Scientist: A loop proline, followed by an aspartate and a glycine, marks this site on the MaoC-like domain-containing protein from Bhargavaea. The binder is a nanobody, numbered sequentially along its chain.

The target sequence is: MTMQQLMIPVTVTSRQIEEYGHASGDLNPLHMDPEAAKKEGYRDQIVHGLLMMGICWSRITETLGQKPERLSAKFKDIVYPDEQLLLELEVSSDGEGTGSLTGPDGTVKVALEFGHKGGNP

The starting nanobody is: QVQLVESGGGLVQAGGTLKLSCAASGSISSFKIMAWYRQAPGKQRELVASITRLDYTFYADSVKGRFTISKDNAENTLYLRMNSLKPEDTAVYYCKAQEPRGDGSIDYWGQGTQVTVSS

Here is the predicted structure of the unmutated complex.
Amino acid sequence: MTMQQLMIPVTVTSRQIEEYGHASGDLNPLHMDPEAAKKEGYRDQIVHGLLMMGICWSRITETLGQKPERLSAKFKDIVYPDEQLLLELEVSSDGEGTGSLTGPDGTVKVALEFGHKGGNP
Amino acid sequence: QVQLVESGGGLVQAGGTLKLSCAASGSISSFKIMAWYRQAPGKQRELVASITRLDYTFYADSVKGRFTISKDNAENTLYLRMNSLKPEDTAVYYCKAQEPRGDGSIDYWGQGTQVTVSS
């Protein structure tokens, strides 16, 4: 089993948060209003979990050349706008893989598993 | 258990150069990420630079173009080359290494080395 390892830079902007919020209908002030988020103890507005998953899915699709048949995510930490993130992927030749979206300090924000239907050969 | 020992700090005049080393007691090739942090008196510890297992690097804006992070897996050592030093670079510099553990990680920290830049 040959494993390929990839590191892909990712940054999420406030504009992307705004666009995603309106497109998805998730207009929670924690995502949409930096001052509301600061009032709740965050240092800035926070990125939607599903926006992060969508970004990761898009980059995995580019890597595989096709959409994975399954993708699961565990959301482990808050992502802020303009954070310089790194999507680490470990992909086997059959398209099964794992990934993590991490901050520059190594904090895991999202843990990912992906591949074909059920992994059943 | 991994131990990290920083060295190479000292007193230097503004515009000068220092090279910090962080020697690990074991192999560094398996660490997910290694990093340099610094803490000036009265300030929060901040990330200066980091390097991943596959040599992807990050630099804080305040040090880009002046500092270079590198590692040597054969010598189990992380480096920080600091050029064009400024008084605001004065801080204790810490080495960090992150080992993957299950679906999380374990952080190891060094004791720190003092860098003082005089004007």

How do they meet?

Colleague: The binder's Leu47, Ser50 and Phe58 gather around that proline, Pro104, while its Lys96, Ile33 and Gln98 meet target Asp105 and Gly106. Binder Leu54 and Tyr56 lie on neighboring strands, and Asp103 pairs with target lysines. All structures and binding effects here are computed, with none checked by experiment. Each mutant is compared with the template, the best design so far.

Scientist: Do Ile33 to Ser and Asp103 to Glu undermine what the template does well?

Colleague: Yes, severely, in the prediction. Ile33 in CDR1 rests on target Gly106, and Asp103 in CDR3 forms salt bridges with target Lys74 and Lys76. The mutant has no reliable pose. Serine gives up nonpolar surface and glutamate moves the charge outward, so either could be responsible.

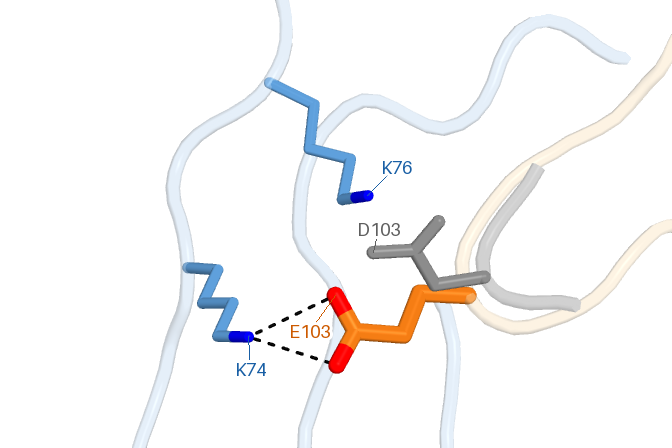
Asp103 to Glu is shown with the old side chain gray, the new one orange, and target Lys74 and Lys76 blue. These views use one predicted model apiece and draw its polar contacts as dashes; only those that persist from model to model count as bonds in the text.

Scientist: With Lys32 to Asn and Ile33 to Tyr, does the nanobody hold on as well as before?

Colleague: No, its predicted hold is far weaker. Lys32, also in CDR1, only grazes the target around Glu88 and Val108. Shortening and neutralizing it while enlarging its neighbor leaves no convincing placement, and the two effects can't be separated here.

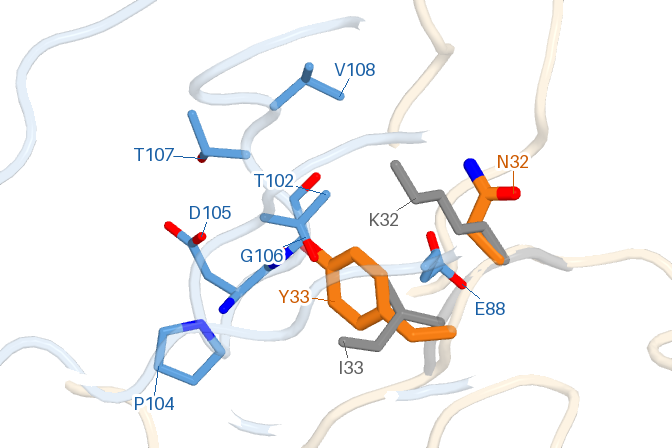
Lys32 to Asn and Ile33 to Tyr are laid onto the template's pose near target Glu88, Pro104 and Gly106.

Scientist: Should Lys32 to His be considered a gain-of-binding substitution?

Colleague: No, it is predicted to lose a great deal. The binder finds no dependable position, which lysine's light contacts don't readily explain. Its reach and positive charge near target Glu88 may matter, since histidine is shorter and mostly neutral.

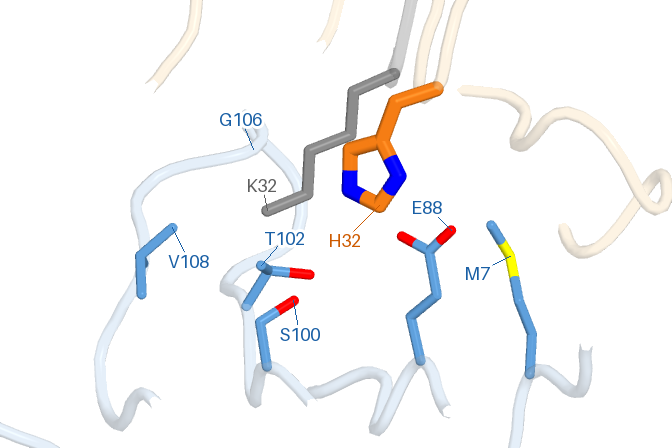
Lys32 to His appears among target Glu88, Ser100, Thr102, Gly106 and Val108.

Scientist: Does Phe58 to Ile undercut the template?

Colleague: Yes, predicted binding falls sharply. This CDR2 ring lies against target Gln84 and Pro104, and with isoleucine the docking becomes uncertain. Aromatic faces stack well on proline, which a branched side chain probably can't imitate.

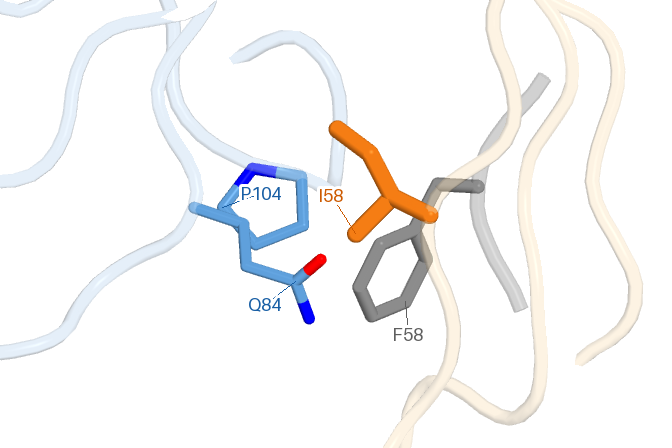
Phe58 to Ile is shown beside target Gln84 and Pro104.

Scientist: Does Ile33 to Tyr alone keep the same grip?

Colleague: No, the modeled grip is much poorer, with no settled pose. Isoleucine sits against target Gly106, so it approaches the backbone closely. There may be too little room for a rigid phenol ring.

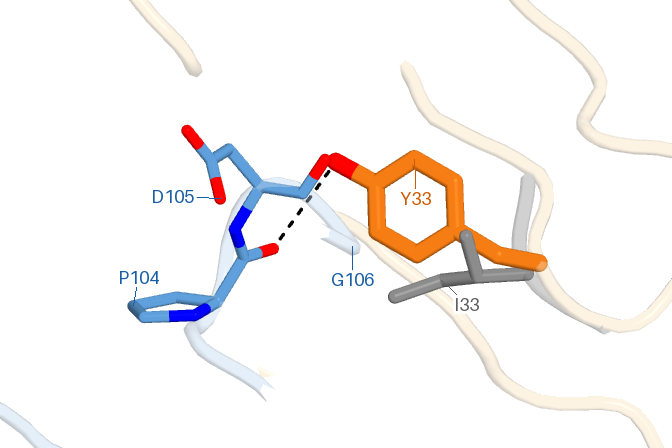
Ile33 to Tyr faces target Pro104, Asp105 and Gly106.

Scientist: Do Lys32 to Ala and Lys96 to Arg bring a gain in binding?

Colleague: No, a large loss is predicted. Lys96 in CDR3 hydrogen-bonds to the backbone of target Asp105, and arginine's broader tip might not fit there. Alanine also removes the charge near target Glu88. The mutant can't be placed reliably, and neither substitution can be singled out.

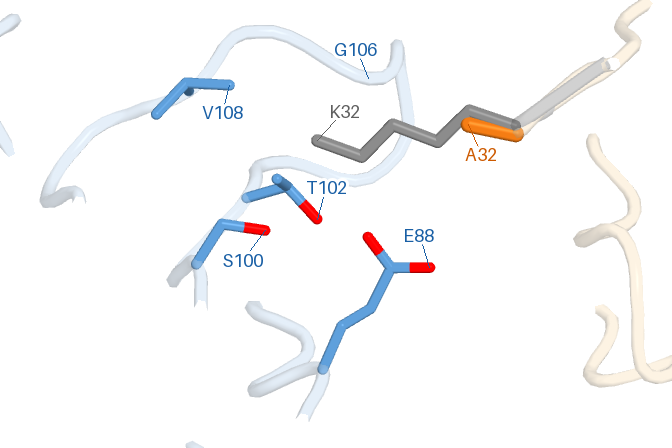
Lys32 to Ala is laid onto the template's pose near target Glu88, Gly106 and Val108.

Scientist: Do Pro100 to Lys and Gly104 to Asp undermine the existing interface?

Colleague: No, they are predicted to build on it, and this mutant becomes the template. Neither original CDR3 residue has a steady contact, whereas Lys100 forms a salt bridge with target Glu90, and Asp104 with target Lys76, which binder Asp103 gives up. Hydrogen bonds also appear from binder Lys32 to the target's Gly106 backbone, from Arg53 to its Gln5, and from Tyr56 to its Met7 backbone. Matching charges plausibly helps, though the credit belongs to the pair.

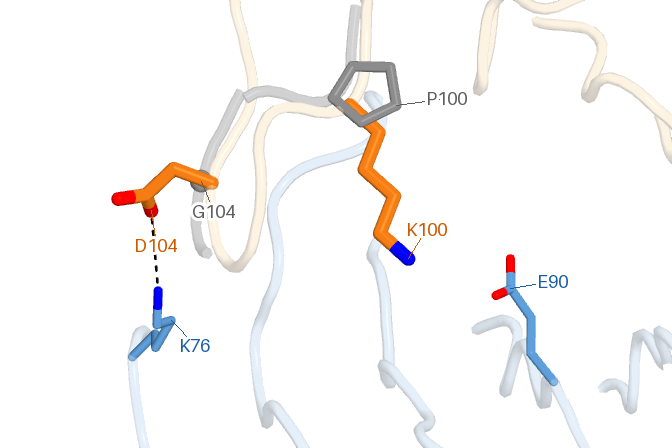
Pro100 to Lys and Gly104 to Asp are shown with target Lys76 and Glu90.

Scientist: Does the new template hold on as well with Ser50 to Tyr and Arg53 to Ser?

Colleague: No, it is expected to hold far less well. In CDR2, Ser50 hydrogen-bonds to the backbone of target Pro104, and Arg53 to target Gln5. No trustworthy pose remains. Tyrosine may crowd the loop, and serine may fall short of the glutamine.

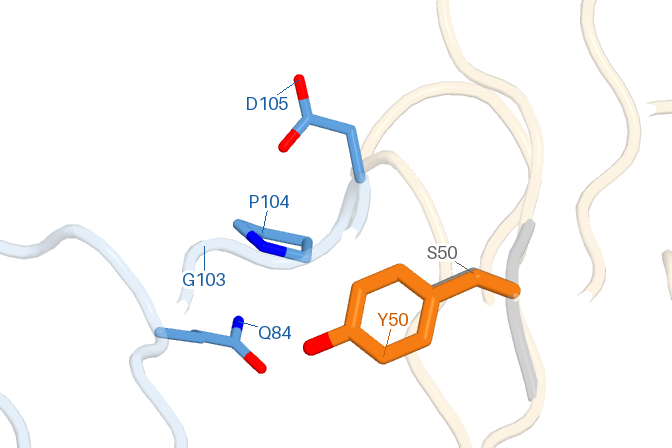
Ser50 to Tyr is laid onto the template's pose beside target Gln84, Pro104 and Asp105.

Scientist: Does Lys32 to Arg count as a gain?

Colleague: Yes, it gains predicted binding and is carried forward. Lysine's hydrogen bond to target Gly106 gives way to packing and a salt bridge with target Glu88. Binder Gln98 now bonds to the Gly106 backbone, and Asp103 touches target Ala111. Unlike histidine, arginine offers both length and a firm charge, and its flat tip suits a carboxylate.

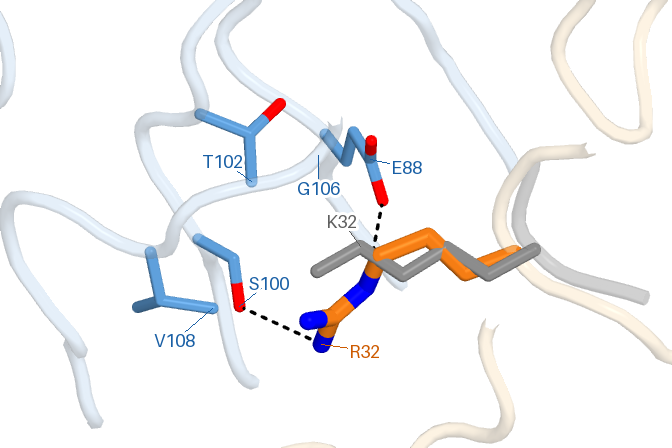
Lys32 to Arg appears near target Glu88, Gly106 and Val108.

Scientist: Do Phe58 to Met and Asp103 to Tyr weaken what is already there?

Colleague: Yes, greatly, by the prediction. Met58 still touches target Pro104 but trades Gln84 for Leu86. Tyr103 stays on target Ala111 and adds packing and a hydrogen bond with Glu113, but the salt bridge to Lys74 goes. Binder Arg32 also stops packing against target Glu88. The new contacts apparently can't replace the ring, the charge, or both.

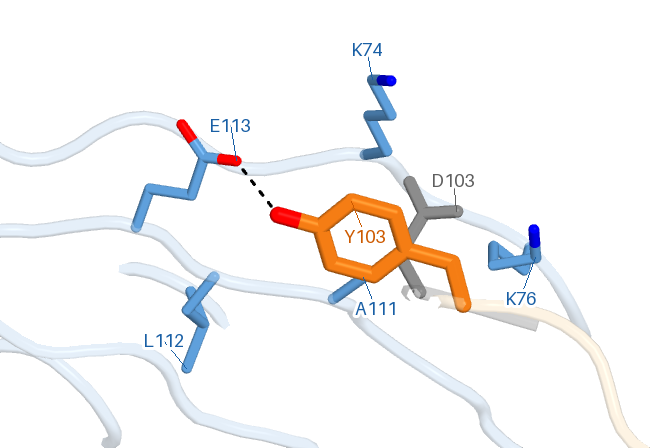
Asp103 to Tyr is shown with target Lys74, Lys76, Ala111 and Glu113.

Scientist: Is the hold as good with Ser50 to Asp and Phe58 to Leu?

Colleague: No, it is computed to be far worse, with no clear docking. Both original residues meet target Pro104. Aspartate can't donate serine's hydrogen bond and brings negative charge near target Asp105, while leucine lacks an aromatic face. Either might do the damage.

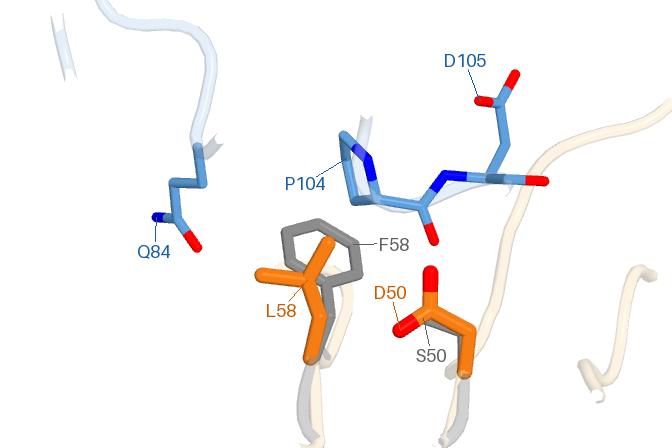
Ser50 to Asp and Phe58 to Leu are laid onto the template's pose around target Gln84, Pro104 and Asp105.

Scientist: Should Ser50 to Arg be considered a binding gain?

Colleague: No, the predicted loss is large. Serine's bond to the target's Pro104 backbone has no identifiable replacement, as the pose is unresolved. Arginine can donate hydrogen bonds too, so its bulk or charge is the likelier problem.

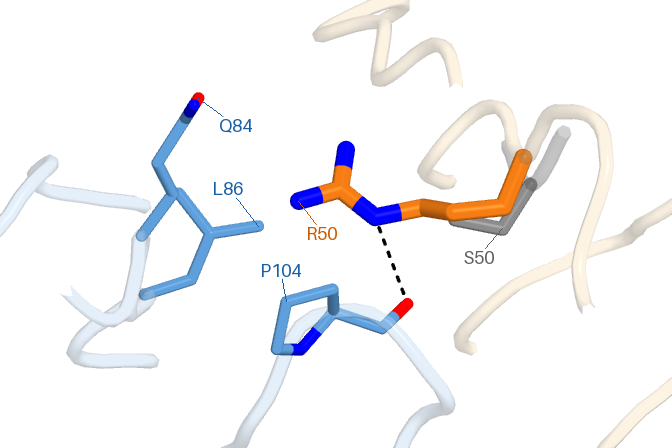
Ser50 to Arg appears beside target Gln84, Leu86 and Pro104.

Scientist: Does Ser50 to Tyr by itself undermine the template?

Colleague: Yes, modeled binding drops steeply, again without a credible pose. So tyrosine is harmful even with binder Arg53 intact. Keeping a hydroxyl isn't enough, which suggests that only a small side chain fits against target Pro104 here.

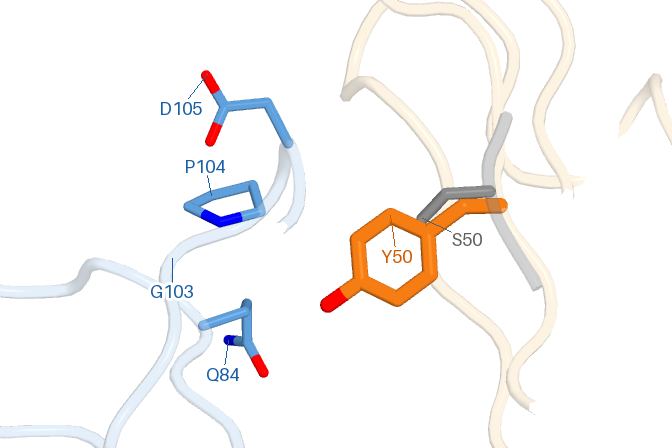
Ser50 to Tyr is shown with target Gln84, Gly103, Pro104 and Asp105.

Scientist: Does the Arg32 to Met mutant still hold on as firmly?

Colleague: No, much less firmly in the prediction. Methionine still lies against target Glu88 but forms no salt bridge. Binder Tyr56 also loses its bond to target Met7, and Asp103 its contact with target Ala111. Together with histidine's result, this points to a need for positive charge.

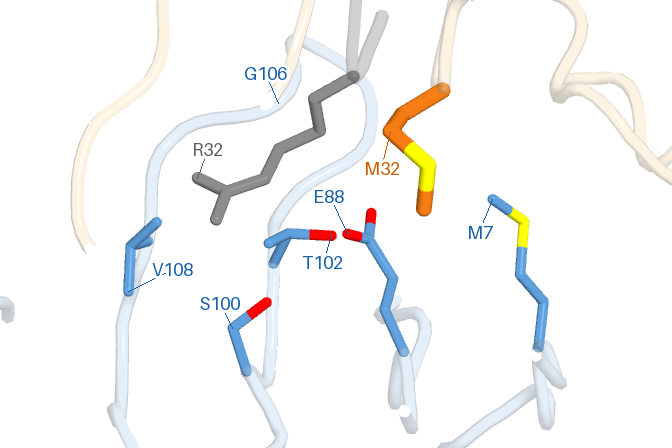
Arg32 to Met appears near target Met7, Glu88 and Val108.

Scientist: Is Tyr56 to Pro a gain-of-binding mutant?

Colleague: No, it loses predicted binding, though less drastically. This CDR2 tyrosine covers target Met7, Pro9 and Leu86 and hydrogen-bonds to the Met7 backbone. Proline keeps Met7 and Leu86 but loses Pro9 and the bond, and binder Asp103 leaves target Ala111. The surviving packing may soften the loss.

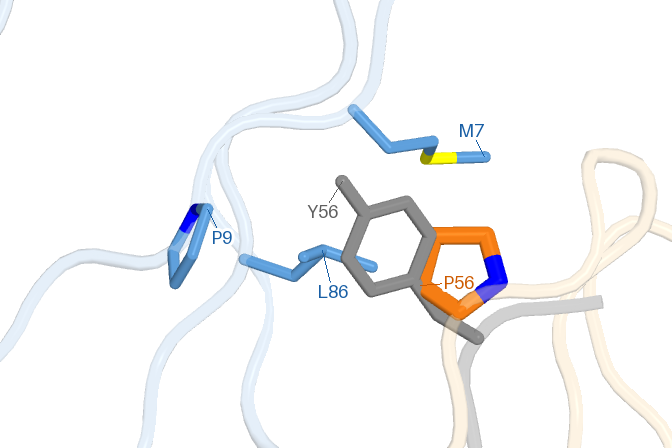
Tyr56 to Pro is shown against target Met7, Pro9 and Leu86.

Scientist: Does Asp103 to Thr compromise the interface?

Colleague: No, it is predicted to keep pace, and the template retains aspartate. The salt bridge to target Lys74 and the contact with Ala111 are replaced by a hydrogen bond from threonine's backbone to target Lys76. That bridge therefore seems dispensable, perhaps because binder Asp104 still supplies a nearby acid.

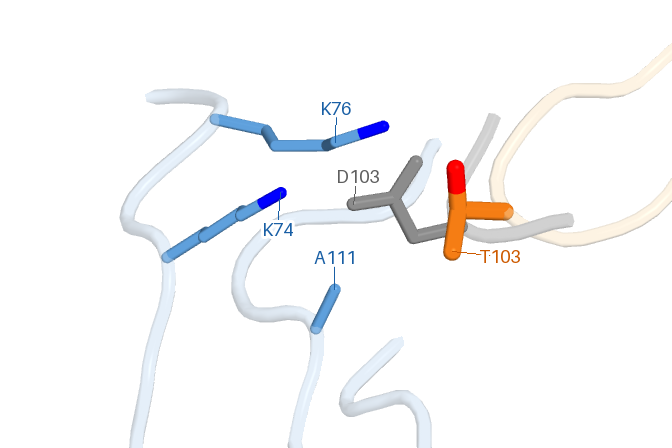
Asp103 to Thr appears with target Lys74, Lys76 and Ala111.

Scientist: With Gln98 to Tyr, is the target held just as well?

Colleague: No, the computed hold is far weaker. Gln98 in CDR3 rests on target Gly106 and bonds to its backbone, whereas the mutant has no well-defined placement. As at binder position 33, tyrosine may be too bulky beside that glycine.

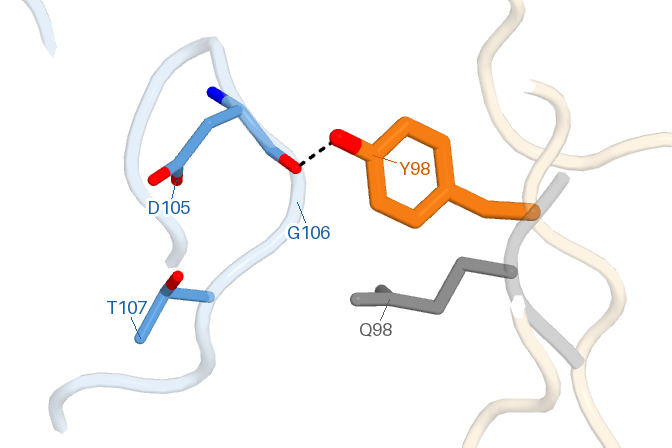
Gln98 to Tyr faces target Asp105, Gly106 and Thr107.

Scientist: Should Ile33 to Leu be counted as a gain?

Colleague: Yes, predicted binding improves, and leucine is kept. Its packing shifts from target Gly106 to Asp105. Leucine is the same size but branches farther from the backbone, which may follow the loop's shape better.

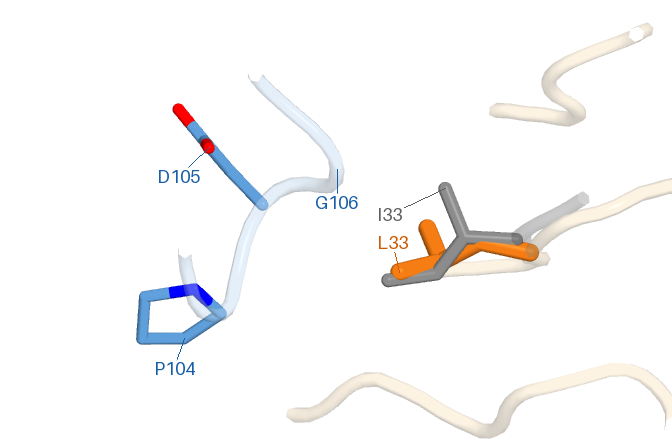
Ile33 to Leu is shown beside target Pro104, Asp105 and Gly106.

Scientist: Which design comes out best overall?

Colleague: The one combining Lys32 to Arg, Ile33 to Leu, Pro100 to Lys and Gly104 to Asp. Its predicted binding is far better than the starting nanobody's, with moderate confidence in the modeled interface.

Its sequence is: QVQLVESGGGLVQAGGTLKLSCAASGSISSFRLMAWYRQAPGKQRELVASITRLDYTFYADSVKGRFTISKDNAENTLYLRMNSLKPEDTAVYYCKAQEKRGDDSIDYWGQGTQVTVSS

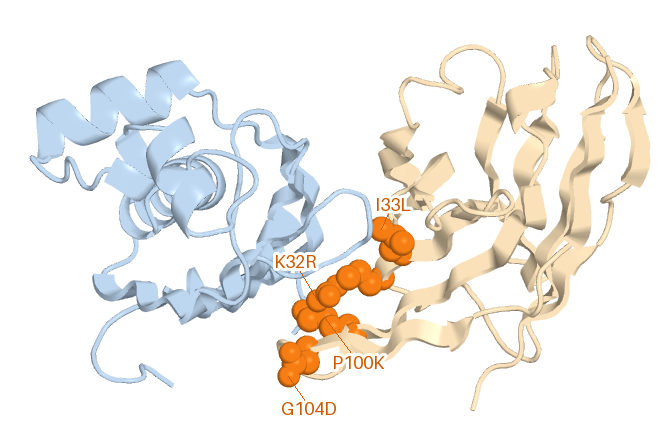
The whole complex shows the target in pale blue and the binder in pale orange, with side chains that differ from the start as orange spheres.

Scientist: So what does this target want from a binder?

Colleague: The predictions favor a close fit around its loop from Pro104 to Gly106. On the binder, that means a small hydrogen-bonding serine at 50, an aromatic ring at 58 and leucine at 33, with Lys96 and Gln98 bonding to the loop's backbone. Tyr56 extends the interface onto the adjoining strands.

Around that core, they favor complementary charges, most clearly a long positive side chain at 32, preferably arginine, facing target Glu88. Binder Lys100 and Asp104 are supported only as a pair. In the final model Asp104 still meets target Lys76, but binder Arg53 is the one paired with target Glu90. Binder position 103 is more forgiving, accepting threonine as well as aspartate.

The predictions argue against tyrosine at 33 or 98, bulky side chains at 50, giving up the aromatic rings at 56 or 58, and removing the positive charge at 32.